User: The target is an excisionase family DNA-binding protein from Candidatus Magnetobacterium casensis: MIKKTPPRPNAAVLSPGEACYVLGLSWNTLRPLLISGEIRHKRIGTRYIIPQQAIDDYLQSDVDRARAFAKTIIRGVK

The starting nanobody, numbered sequentially along its chain: DVQLVESGGGLVQPGGSLRLSCAASESIFNAHAMAWYRQGPGEQRELVAVISFVGVKEYADSVKGRFTISRDNAKNMVYLLMSNLRPEDTAVYYCNRIYGEPWGQGTQVTVSS

Advisor: All structures and outcomes here are computed predictions, and none has been confirmed by experiment.

User: What does the binder mutation Ser52→Asn do in CDR2?

Advisor: It brings a large predicted loss. Ser52 packs against and hydrogen-bonds to the target's Asp62, whereas the Asn candidate has no reliable pose. The longer side chain may not fit there.

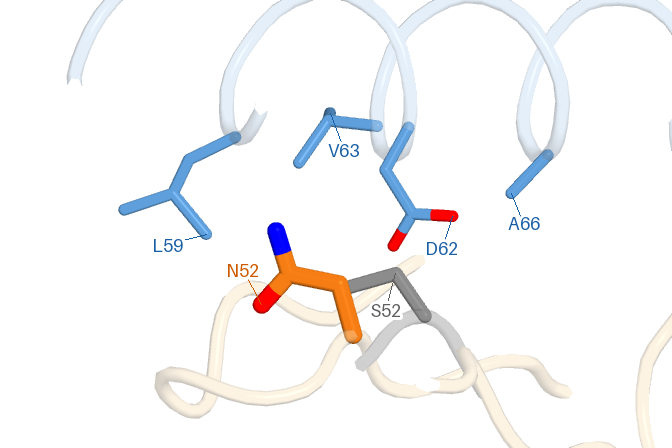
Ser52→Asn near the target's Asp62, Val63 and Ala66, with the old side chain gray, the new one orange and target residues blue. The close-ups each come from a single predicted structure, whose polar contacts are dashed; the text goes by what most predictions agree on, which may be fewer bonds.

User: And Ser52→Asp?

Advisor: Computed binding drops sharply, and no dependable complex forms. Replacing the serine hydroxyl with a carboxylate probably adds both bulk and repulsion beside the target's Asp62.

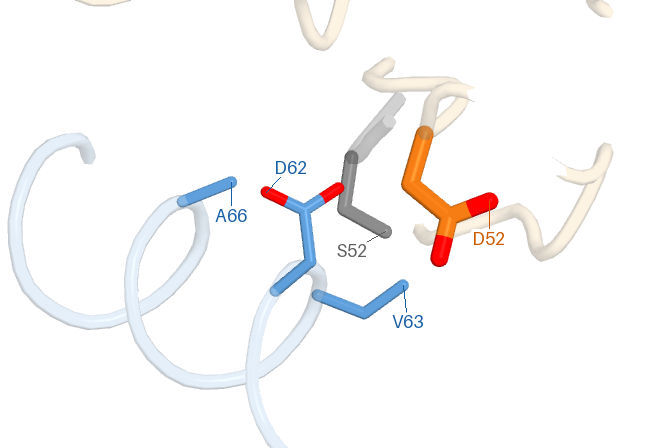
Ser52→Asp beside the target's Asp62, Val63 and Ala66.

User: How about Glu26→Asp, Ala31→Asp, Phe53→Tyr and Glu58→Asp together?

Advisor: The modelled interface deteriorates badly. In the parent, still the starting design, Glu26 hydrogen-bonds to the target's Thr29, Ala31's backbone to its Tyr58, Phe53 rests on its Leu25, and Glu58 forms a salt bridge with its Arg67. Shorter acids might not reach their partners, but the uncertain pose singles out no mutation.

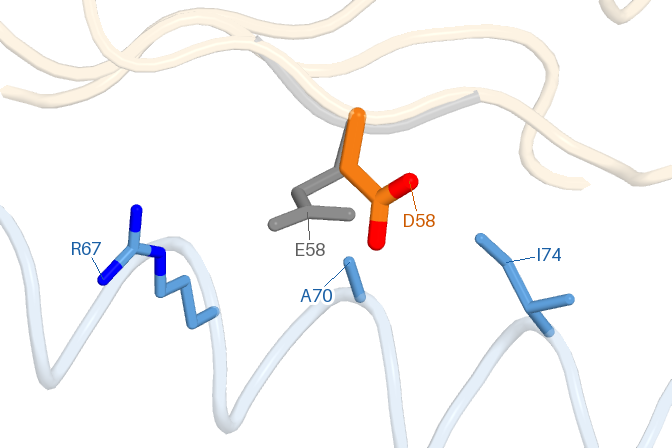
Glu58→Asp laid onto the parent's pose, near the target's Arg67, Ala70 and Ile74.

User: What happens with Ser52→Ala?

Advisor: This is a predicted gain and becomes the parent. Ala52 gives up the hydrogen bond to the target's Asp62 and packs on its Val63. The binder's Ala33 backbone now bonds to Asp62 while Val54's lets go, and Asn30 and Phe53 gain packing on the target's Leu25 and Leu59, respectively. A small nonpolar side chain seems to let the loops settle better.

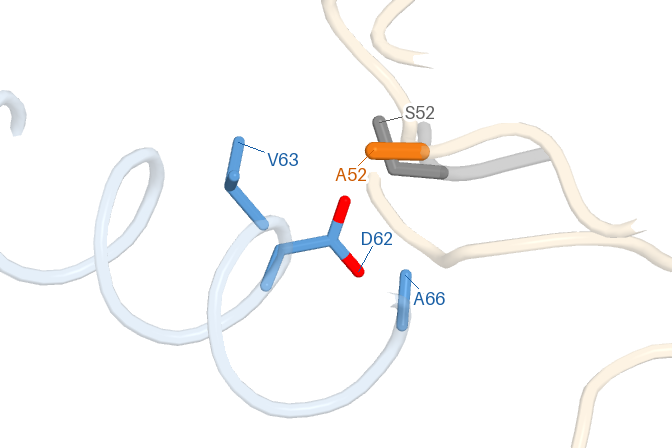
Ser52→Ala with the target's Asp62, Val63 and Ala66.

User: What about Glu26→Phe, Phe53→Tyr, Glu58→Val and Ile98→Phe?

Advisor: The set is predicted to be very harmful, with no convincing pose. It removes Glu26's hydrogen bond, now to the target's Ser26, and alters Phe53 against the target's leucines, Glu58 against its Arg67 and Ala70, and CDR3's Ile98 against its Arg65 and Phe69. Their effects cannot be separated.

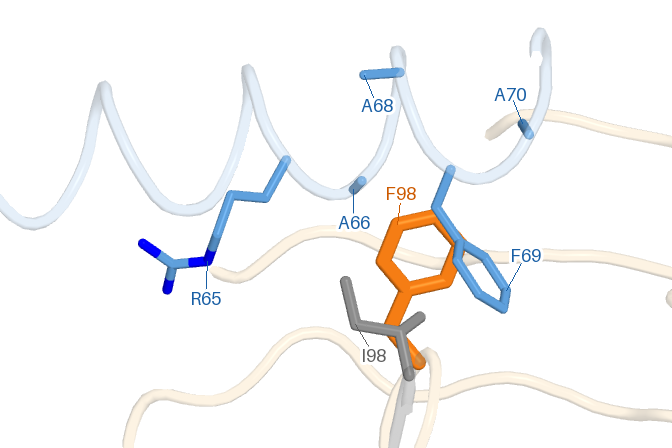
Ile98→Phe laid onto the parent's pose, near the target's Arg65, Ala66 and Phe69.

User: How does Ala33→Pro fare in CDR1?

Advisor: Computed binding goes down. Proline keeps the packing on the target's Ala66 and touches its Asp62, but lacks a backbone NH, which likely explains the lost hydrogen bond to Asp62. The binder's Val54 regains its bond to Asp62, while Asn30 and Ala31 lose their packing on the target's Leu25.

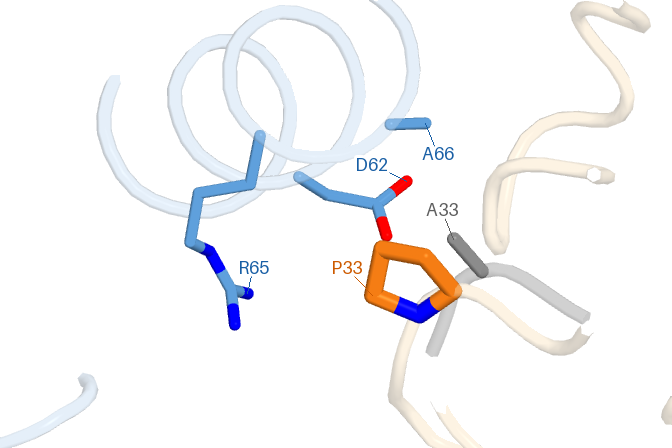
Ala33→Pro beside the target's Asp62, Arg65 and Ala66.

User: And Asn30→Phe with Ala31→Gly?

Advisor: A large predicted loss follows, leaving the pose unresolved. Both parent residues lean on the target's Leu25, and Ala31's backbone bonds to its Tyr58. Phenylalanine may crowd this patch, or glycine may loosen the loop.

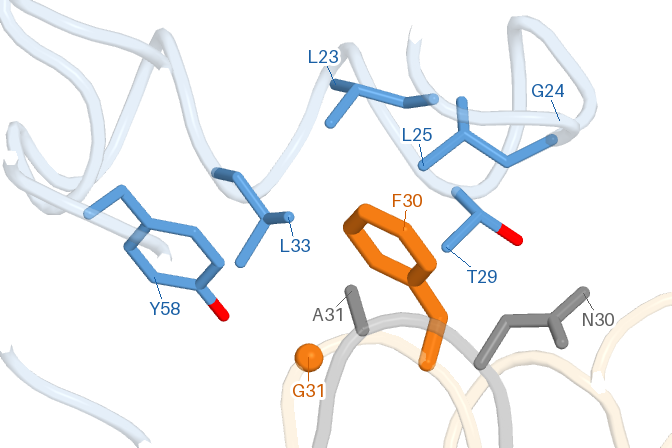
Asn30→Phe and Ala31→Gly near the target's Leu25, Thr29 and Tyr58.

User: What do Val50→Thr and Tyr99→Phe do?

Advisor: The modelled interface deteriorates. Val50 packs on the target's Ala66 and Phe69, which Thr50 only grazes. Phe99 retains tyrosine's contact with Phe69, and the binder's Glu26 gains packing on the target's Thr29. A polar group at 50 facing nonpolar surface is a plausible cause, though it is not tested alone.

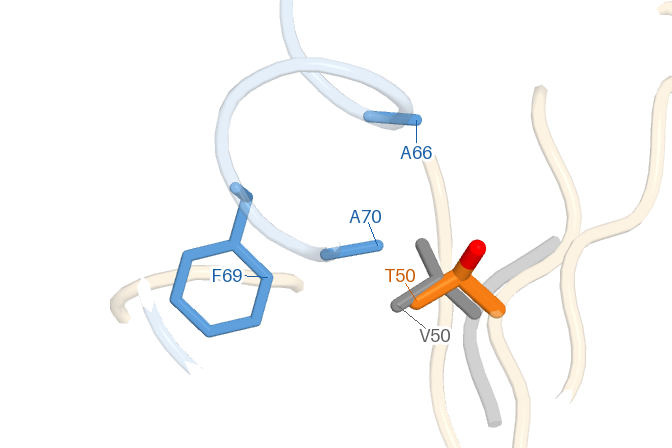
Val50→Thr facing the target's Ala66, Phe69 and Ala70.

User: How about Ala52→Ser with Tyr99→Arg?

Advisor: Computed binding falls steeply, with no trustworthy pose. The pair undoes the helpful alanine against the target's Val63 and replaces the aromatic ring against its Phe69 with a charged chain. Since the starting design tolerates serine, arginine probably adds to the damage.

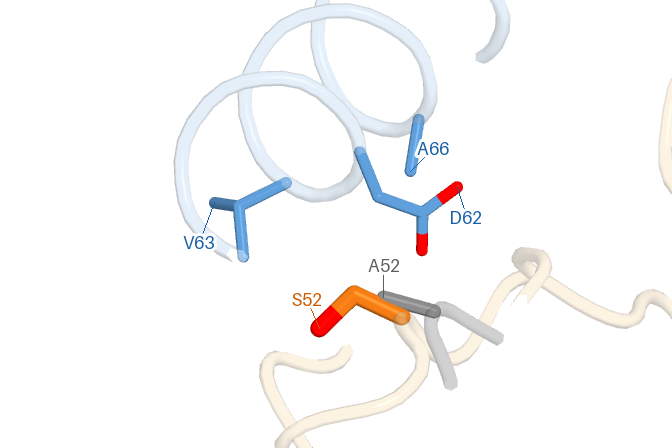
Ala52→Ser near the target's Asp62, Val63 and Ala66.

User: What about Ala33→Ser and Phe53→Leu?

Advisor: They give a large predicted loss and no settled complex. In the parent, both backbones bond to the target's Asp62, while Ala33 packs on its Ala66 and Phe53 on its Leu25 and Leu59. Leucine may cover that patch less well, but this candidate alone cannot assign blame.

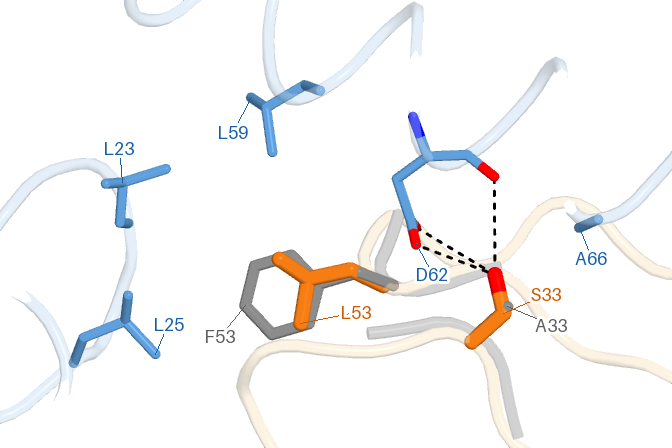
Phe53→Leu and Ala33→Ser with the target's Leu25, Leu59, Asp62 and Ala66.

User: And His32→Leu, Ala33→Arg, Val56→Asp and Tyr99→Trp?

Advisor: This combination is predicted to be severely harmful, and its pose is unreliable. His32 only brushes the target, but arginine may overfill Ala33's place against the target's Ala66. Aspartate puts charge where Val56 meets the target's Val63, and tryptophan enlarges the ring against its Phe69. Any of these could contribute.

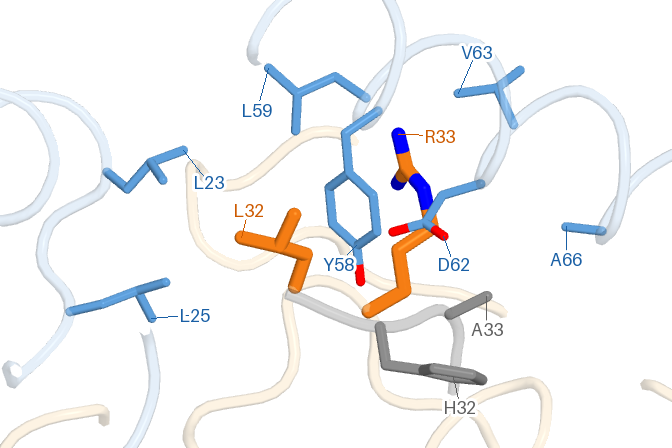
Ala33→Arg and His32→Leu near the target's Tyr58, Asp62 and Ala66.

User: What happens with Ala33→Ser and Phe53→Tyr?

Advisor: The modelled interface improves, making this the parent. Ser33 keeps its backbone bond to the target's Asp62 and trades packing on Ala66 for further hydrogen bonding to Asp62's side chain and backbone. Tyr53 also keeps its backbone bond to Asp62, but exchanges leucine packing for a hydrogen bond to the target's Leu23 backbone. With Ser33 present, tyrosine thus does far better than leucine at 53, although neither mutation is tested alone.

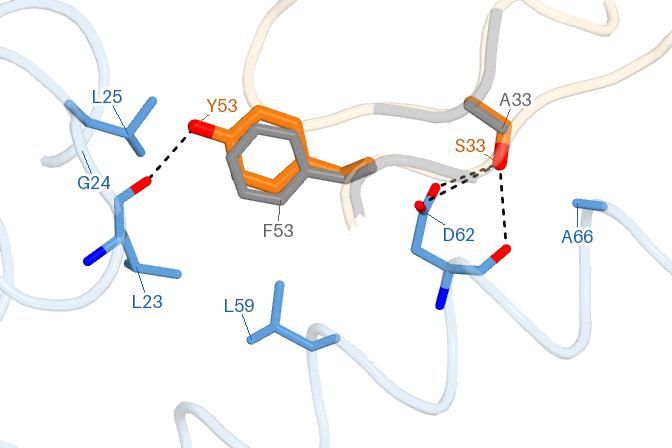
Phe53→Tyr and Ala33→Ser with the target's Leu23, Leu25 and Asp62.

User: How do Asn30→Thr, Ser33→Tyr, Glu58→Tyr and Tyr99→Ile fare?

Advisor: Computed binding goes far down, and no clear pose emerges. Tyrosine is probably too large to reproduce Ser33's bonding to the target's Asp62. However, the set also changes Asn30, whose backbone bonds to the target's Tyr58, and removes Glu58's salt bridge to the target's Arg67 and Tyr99's ring against its Phe69.

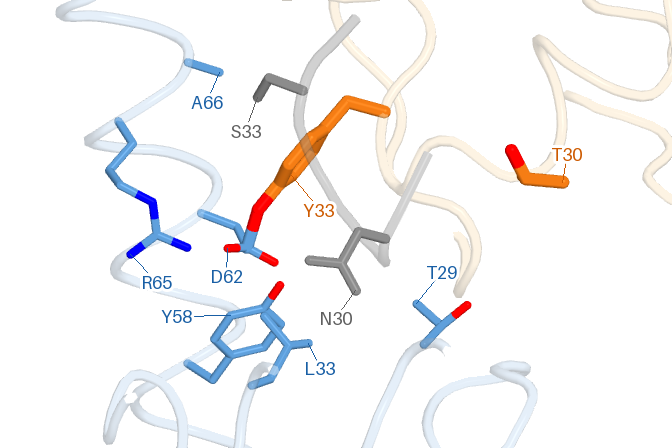
Ser33→Tyr and Asn30→Thr near the target's Tyr58, Asp62 and Ala66.

User: What about Ile28→Thr, His32→Lys, Glu58→Phe and Ile98→Leu?

Advisor: Together they are predicted to be helpful and are carried forward. Position 28 makes no lasting contact either way. Unlike the loosely touching histidine, Lys32 forms a salt bridge with the target's Glu38, though it lies near the like-charged Arg65. Phe58 gives up the salt bridge to the target's Arg67 but packs across its Ala66, Arg67 and Ala70. Leu98 stays on the target's Phe69 and shifts from Arg65 to Ala66. Better nonpolar coverage and the new charge pair may both help.

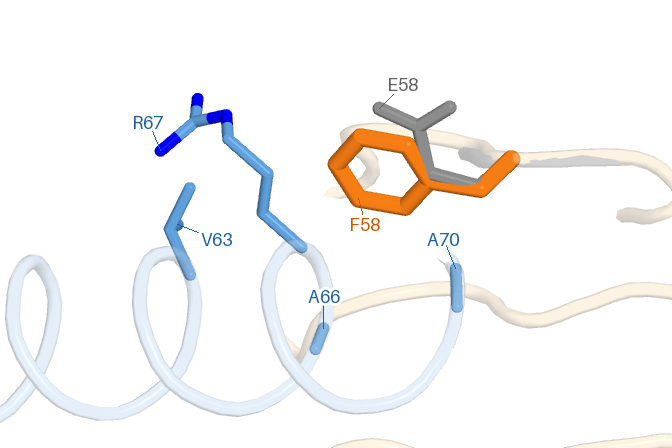
Glu58→Phe against the target's Ala66, Arg67 and Ala70.

User: And Ser33→Leu with Leu98→Trp?

Advisor: The predicted loss is large, with no credible pose. Leucine lacks serine's hydroxyl for bonding to the target's Asp62, and tryptophan may be too bulky where Leu98 meets its Ala66 and Phe69.

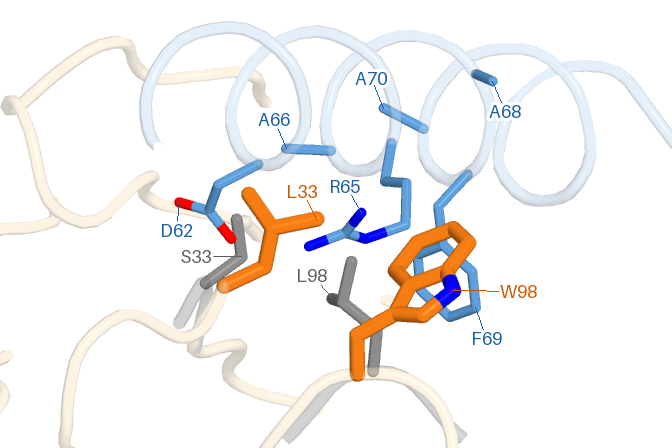
Ser33→Leu and Leu98→Trp laid onto the parent's pose, near the target's Asp62, Ala66 and Phe69.

User: What do Val50→Phe and Ala52→Tyr do?

Advisor: The modelled interface deteriorates drastically, and the binder finds no firm placement. Val50 and Ala52 sit against the target's Ala66 and Val63, respectively, where there is probably little room for rings.

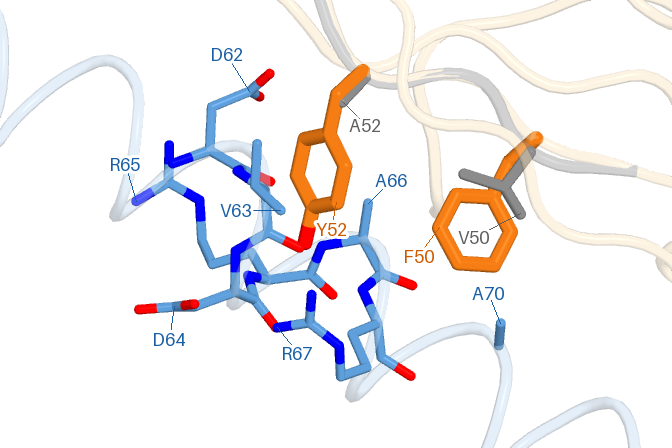
Ala52→Tyr and Val50→Phe laid onto the parent's pose, near the target's Asp62, Val63 and Ala66.

User: Which design comes out best?

Advisor: It combines Ile28→Thr, His32→Lys, Ala33→Ser, Ser52→Ala, Phe53→Tyr, Glu58→Phe and Ile98→Leu, with a confident pose and a large predicted gain over the start: DVQLVESGGGLVQPGGSLRLSCAASESTFNAKSMAWYRQGPGEQRELVAVIAYVGVKFYADSVKGRFTISRDNAKNMVYLLMSNLRPEDTAVYYCNRLYGEPWGQGTQVTVSS

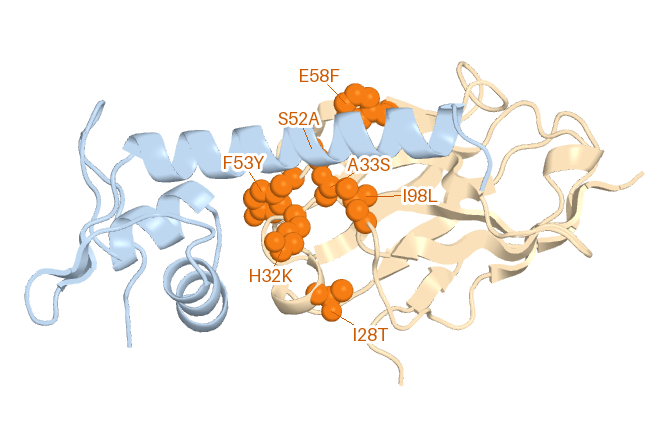
The final complex, with the target pale blue, the binder pale orange and side chains that differ from the start as orange spheres.

User: What does this target want from a binder?

Advisor: The predictions favor hydrogen bonds around the target's Asp62 and close nonpolar packing along the helix that follows. Binder positions 33 and 53 hold Asp62 through their backbones, with a small serine and a tyrosine the best pair tried. Position 52 prefers alanine against the target's Val63, flanked by valines at 50, 54 and 56.

The best design covers the target's Ala66, Phe69 and Ala70 with Phe58, Leu98 and Tyr99, while framework Tyr37 and Leu47 also meet Phe69. In CDR1, Glu26 bonds to the target's Ser26 and Thr29, the backbones of 30 and 31 to its Tyr58, and Lys32 pairs with its Glu38.

The clearest things to avoid are asparagine or aspartate at 52 and proline at 33. Large side chains at 33, 50 or 52, big rings at 98, and polar or charged replacements at 50, 56 or 99 also look unfavorable, though that evidence comes only from combined mutations.